Interviewer: An arginine stands at the edge of a hydrophobic patch on our target, the C-terminal domain of a glutathione S-transferase from Duganella sp. CF517.

The target sequence is: MVPVLELDDGTFISECVAITEYLDNLDGNPILTGSTPREKAVIHMMQKRADDQLIDAIGNWFHHATPGLGPVLEAYKSPEWAHRKEWGERQFAKFQRGLDYFNGVLGTQPYIAGERFSMADITAYGALLHAAAAGVGIPDELTALASWHARISERPSVKQRSGQH

The starting minibinder, 65 residues long, is: DDDEEPLAEINLPEYGLRIRRSRRNGETIVTITFRGRTIRVTLSDEEAIFLIQLTLYFPEFVFVP

Predicted starting complex, target first:
């Protein structure tokens, strides 16, 4: 169930980060993935932290500690899945600590990886979209994170969803 | 359509998701098909990648009313 980008020569690229790197570098002028070794290192470091602390944590909580979005996720109620609920609840605590961490980061810089919007911001924002769909919002006291979220929410990619049939 | 150049296509057929990036008249177009529903938006290159990556994380986002 992994997204796949097929290249003209038949090569397949999977993984969100790999696909993002490929797409961002097609014209030799990366905007979201960094252009120097230092920039790339910081963006990848922060993207991985957001992936681990936010994306994986909220997803693991949703699938292991809740009944999920429908009947296909009812498998967590079987004996084979004993103890997954408790582990899932710890994942929610991990998610909460992740929000605190990134609120701290965003208190000292405008974006997750520094002064510019990058793929690290996209990962963090995606996690918050997933959390919101599951009824989990940003705590009011996390003001830097909330301010960042509002700024990202004003971008065209979030606001321009025309052409739906 | 003859003047629309495809640039990339990302497929997740088991979930009914297809994402296509293309270009027409110097503009980047993102076309997303998810479980029989389609949207089509014109964006800058940066915002196109943003939408693509968000869709890979949460495809329902695109079609929430």
């Amino acid at each position: 169930m992994v997204p796949v980008l097929e290249l003209d020569d038949g090569t397949f690229i999977s993984e969100c980060v790999a696909i993002t790197e490929y797409l961002d570098n097609l014209d030799g002028n990366p905007i979201l993935t960094g252009s120097t070794p230092r920039e790339k290192a910081v963006i990848h470091m922060m993207q991985k932290r957001a992936d681990d602390q936010l994306i994986d944590a909220i997803g693991n909580w949703f699938h292991h500690a809740t009944p999920g979005l429908g009947p296909v996720l009812e498998a967590y109620k079987s004996p084979e899945w004993a103890h997954r609920k408790e582990w899932g609840e710890r994942q929610f605590a991990k998610f909460q600590r992740g929000l605190d961490y990134f609120n701290g980061v965003l208190g000292t810089q405008p974006y997750i990886a520094g002064e510019r919007f990058s793929m690290a911001d996209i990962t963090a924002y995606g996690a918050l979209l997933h959390a919101a769909a599951a009824g989990v919002g940003i705590p009011d006291e996390l003001t830097a994170l909330a301010s960042w979220h509002a700024r990202i929410s004003e971008r065209p990619s979030v606001k321009q969803r025309s052409g739906q049939h | 359509d003859d003047d629309e150049e495809p640039l990339a296509e990302i497929n997740l057929p088991e979930y009914g998701l297809r994402i296509r990036r293309s270009r027409r008249n110097g503009e980047t177009i993102v076309t997303i098909t998810f479980r029989g529903r389609t949207i089509r938006v014109t964006l800058s290159d940066e915002e196109a990648i943003f939408l693509i990556q968000l869709t890979l994380y949460f495809p329902e986002f695109v079609f929430v009313p």

How do they meet?

Designer: That arginine, target R155, pairs with binder E46 and E47. Their helix lies across the patch, while the binder's first strand runs alongside target V4. All structures and binding effects here are computed estimates, untested by experiment.

Interviewer: We start by mutating the binder with V41T/L56N. What happens?

Designer: The pair is predicted to impair binding severely, leaving no reliable pose. Strand residue V41 touched target Q160, and helix residue L56 covered target P3 and C16. Both become more polar, and the blame can't be divided.

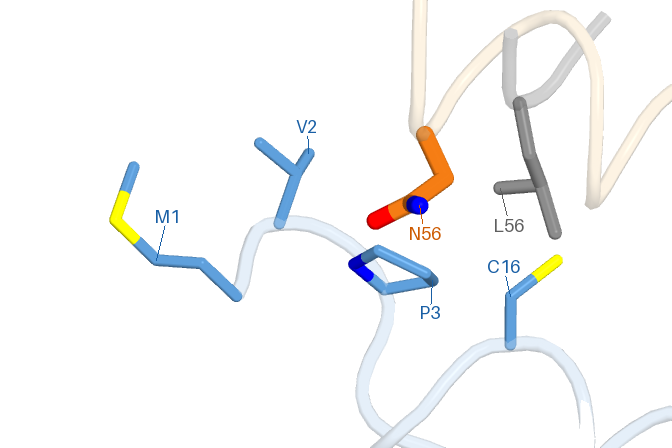
L56N near target M1, V2, P3 and C16, with the old side chain gray, the new one orange and the target blue. Throughout, dashed lines are the polar contacts of just the one model drawn; the text counts only contacts that most of the models share.

Interviewer: And L54K, in the helix?

Designer: It scores far below the parent, with no dependable placement. The leucine rested against target I122, Y125 and L129, where burying a charge is probably costly.

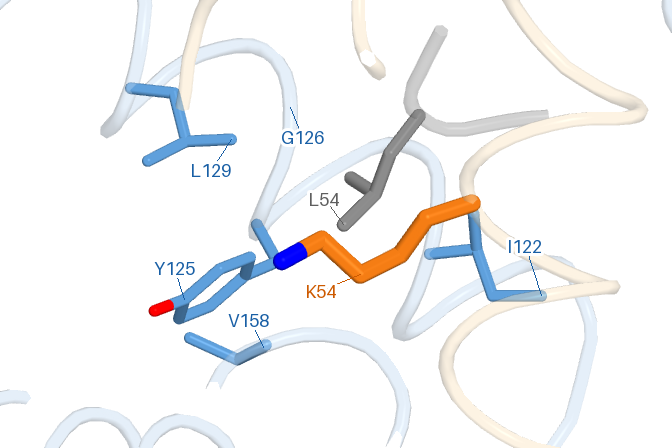
L54K laid onto the parent's pose, near target I122, Y125 and L129.

Interviewer: What about F63H, in the tail?

Designer: The predicted effect is strongly negative, and the pose becomes uncertain. F63 only leaned on target Q164, which hardly explains so large a loss.

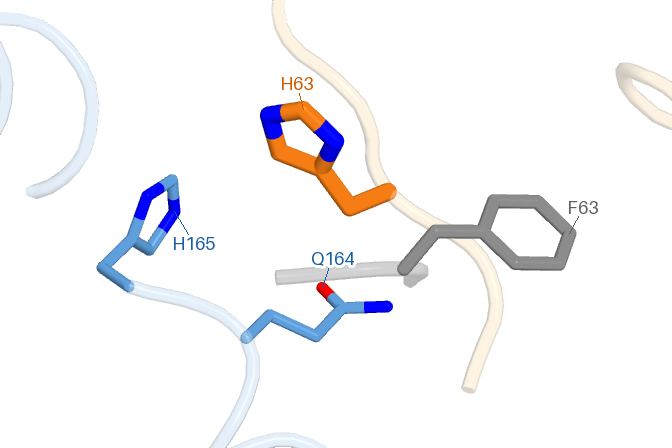
F63H beside target Q164 and H165.

Interviewer: How does V41N fare?

Designer: It scores about level with the parent, which stays. Asparagine still meets target Q160, though binder I39, L43 and F63 lose contacts. That tolerance casts suspicion on L56N earlier, although threonine here is untested alone.

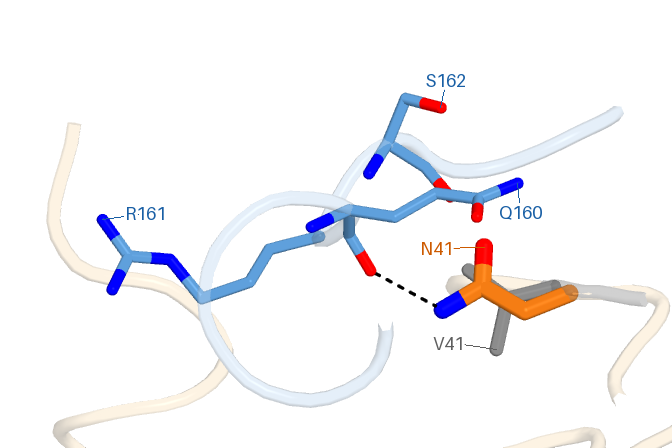
V41N near target Q160, R161 and S162.

Interviewer: What does I10E do on the first strand?

Designer: It is less likely to bind, by the model. Isoleucine nestled against target L5 and I19, while glutamate finds no stable partner and the binder shifts. That greasy surface presumably suits a charge poorly.

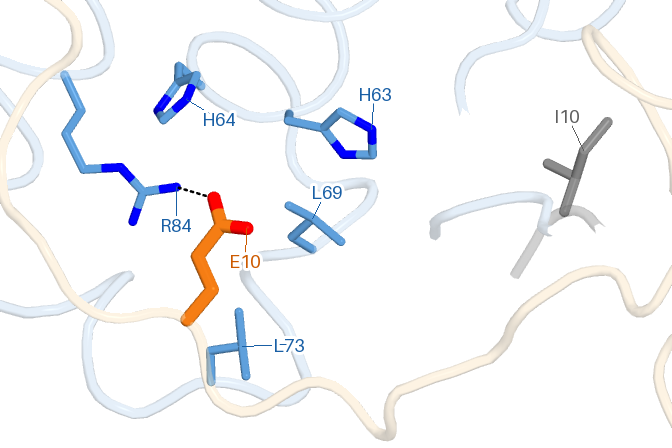
I10E with the old binder laid onto the new pose, near target H63, H64, L69, L73 and R84.

Interviewer: And F58W, just past the helix?

Designer: The predicted effect is negative. Phenylalanine touched target L129 and A133, but tryptophan keeps only A133, and binder Y57 loses target C16. The larger ring may fit awkwardly.

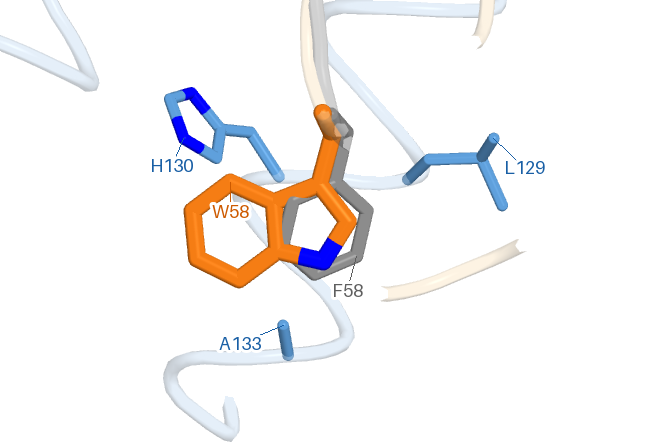
F58W near target L129, H130 and A133.

Interviewer: What comes of Q53L?

Designer: It is predicted to improve binding, and becomes the parent. Helix residue Q53 hydrogen-bonded to target T20 and touched I122. Leucine gives up T20, keeps I122 and reaches C16. Nonpolar packing seems worth more here than that bond.

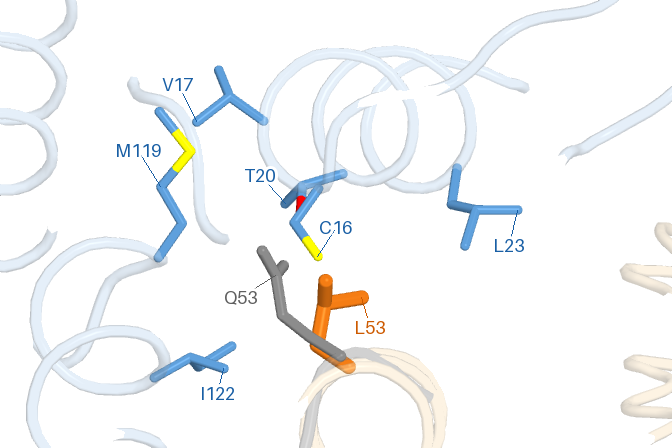
Q53L among target C16, T20, L23 and I122.

Interviewer: How about E60L on that parent?

Designer: It scores below the parent. Neither side chain at this loop position holds a lasting contact with the target, so the contacts offer no explanation.

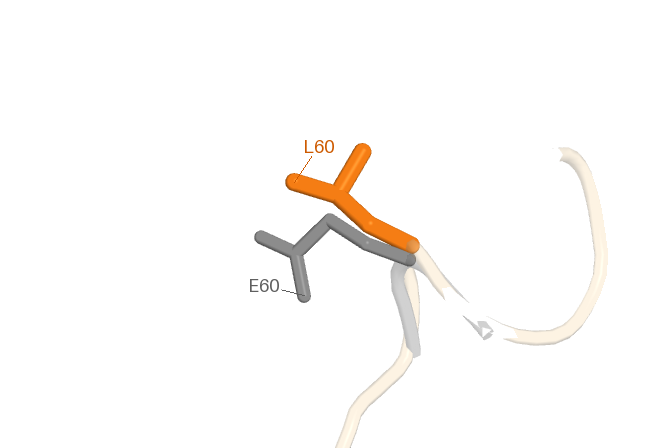
E60L, with no target residue close enough to draw.

Interviewer: What about E47D/Y57R, both in the helix?

Designer: Together they are predicted to impair binding. Aspartate keeps the salt bridge to target R155, but loses P156 and some hydrogen bonding to S157. Y57 lay against target C16, I55, I122, T123 and G126, hydrogen-bonding to T123 and, through backbone, H130. Arginine retains only C16 and I55. Either mutation could contribute.

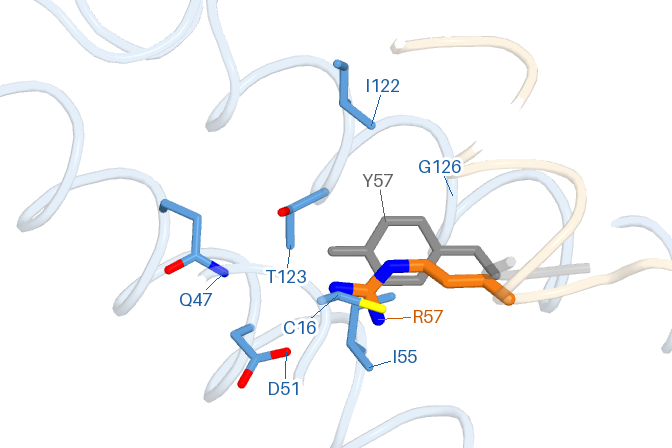
Y57R near target C16, I55, I122, T123 and G126.

Interviewer: And E9Q/Y57I?

Designer: That design is far less likely to bind, by the model. Strand residue E9 merely grazed target L5 and E6, and glutamine makes no persistent contact. Isoleucine keeps target I122 and G126 but loses the tyrosine's other contacts. I suspect the missing ring and hydroxyl, though this step doesn't isolate them.

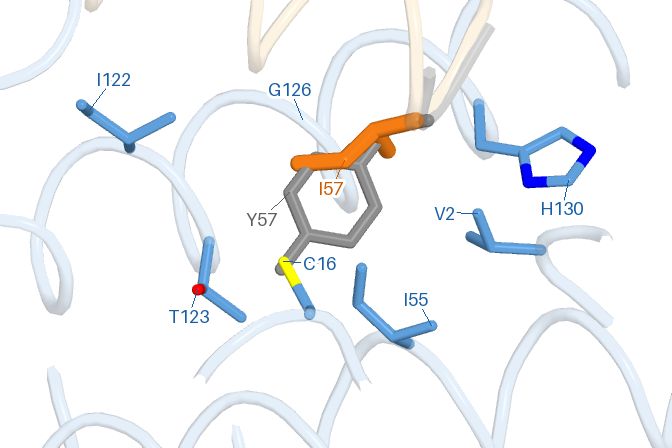
Y57I near target C16, I55, I122, T123 and G126.

Interviewer: Where does E47R land?

Designer: Far below the parent in predicted binding, with no trustworthy pose. The glutamate paired with target R155 and hydrogen-bonded to S157. Reversing its charge probably turns attraction into repulsion.

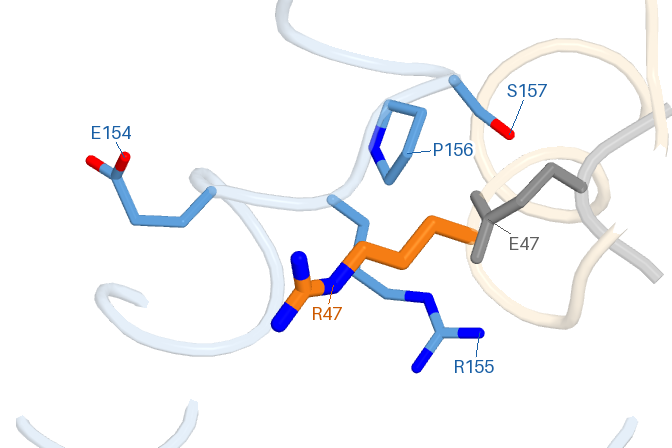
E47R laid onto the parent's pose, near target R155, P156 and S157.

Interviewer: What is the effect of I49W?

Designer: The predicted effect is heavily negative. This helix isoleucine fitted against target L23, D24 and L32. Tryptophan trades D24 for I31, the binder shifts, and the backbone hydrogen bond from binder N11 to target V4 disappears. The bulk may lever the binder out of place.

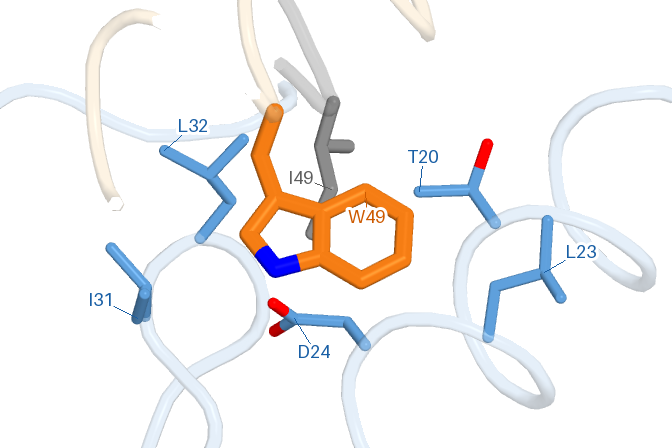
I49W among target L23, D24, I31 and L32.

Interviewer: How does P6E/R21F do?

Designer: It is more likely to bind, by the model, and is carried forward. Binder position 6 has no consistent target contact either way. On the second strand, R21 touched target L23 and hydrogen-bonded to its backbone, whereas phenylalanine covers L23 and L26. Binder I10 also gains target P3. The added hydrophobic cover plausibly helps, but neither mutation is tested alone.

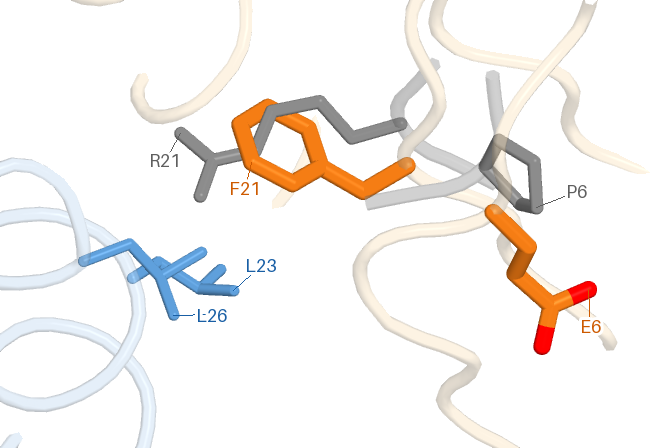
R21F from the P6E/R21F pair, with target L23 and L26.

Interviewer: And V62M, in the tail?

Designer: The predicted effect is about neutral, so the parent stays. Valine touched target R161 and methionine touches Q160 instead, apparently an even trade.

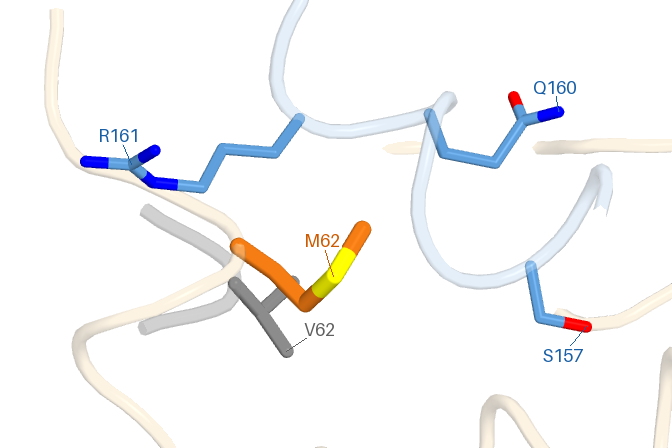
V62M near target S157, Q160 and R161.

Interviewer: What happens with I10F?

Designer: It is predicted to impair binding sharply. Isoleucine now sits against target P3 and L5. Phenylalanine keeps L5 and reaches I19 and L23, but loses P3. Since glutamate also scores below isoleucine, shape probably matters along with hydrophobicity.

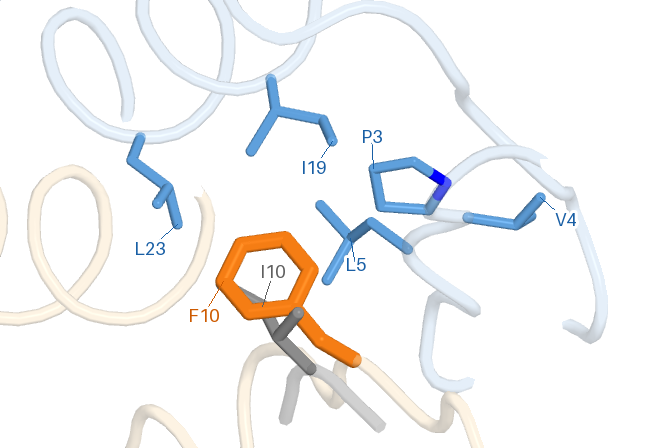
I10F among target P3, L5, I19 and L23.

Interviewer: What about Y57R by itself?

Designer: It scores far below the parent. Arginine forms a salt bridge with target D51 and keeps I55, but the tyrosine's other contacts vanish and the pose moves. The new charge pair seemingly cannot replace a well-seated ring.

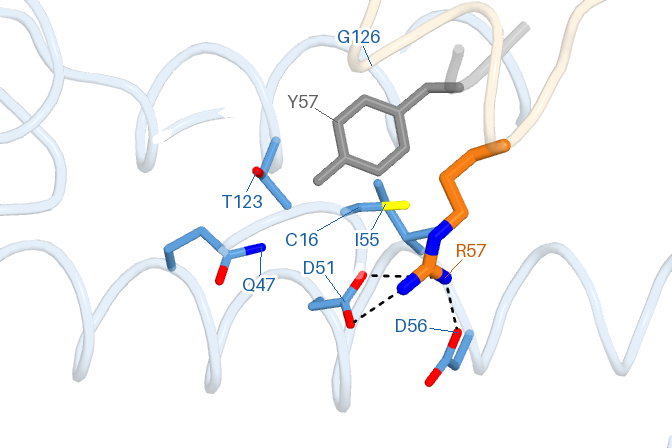
Y57R near target C16, D51, I55 and T123.

Interviewer: Which design is best overall?

Designer: The one carrying P6E/R21F/Q53L. It scores far above the start, and its modeled interface is confident.

Its sequence is: DDDEEELAEINLPEYGLRIRFSRRNGETIVTITFRGRTIRVTLSDEEAIFLILLTLYFPEFVFVP

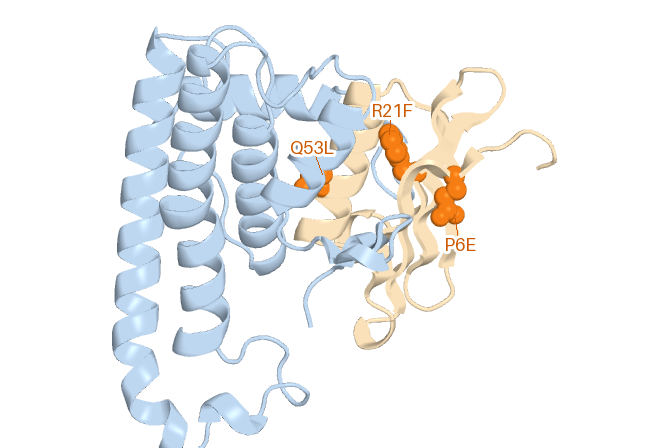
The final complex, target pale blue and binder pale orange, with side chains that differ from the start as orange spheres.

Interviewer: So what does this target want from a binder?

Designer: The predictions favor a helix with a mostly nonpolar face. On the binder, that means leucines at 53 and 54, isoleucine at 49, and Y57 supplying a ring and a hydrogen bond to target T123. Binder F50 and L56 also sit in the interface, though neither is mutated alone. Binder E47 provides the negative charge facing target R155.

Around the helix, they favor binder I10 beside the backbone pairing with target V4, phenylalanines at 58 and 63, and F21, together with P6E, over target L23 and L26. Binder positions 41 and 62 look more forgiving. The predictions argue against charges at binder 10, 54 or 57, a positive residue at 47, and bulkier aromatics at 10, 49 or 58.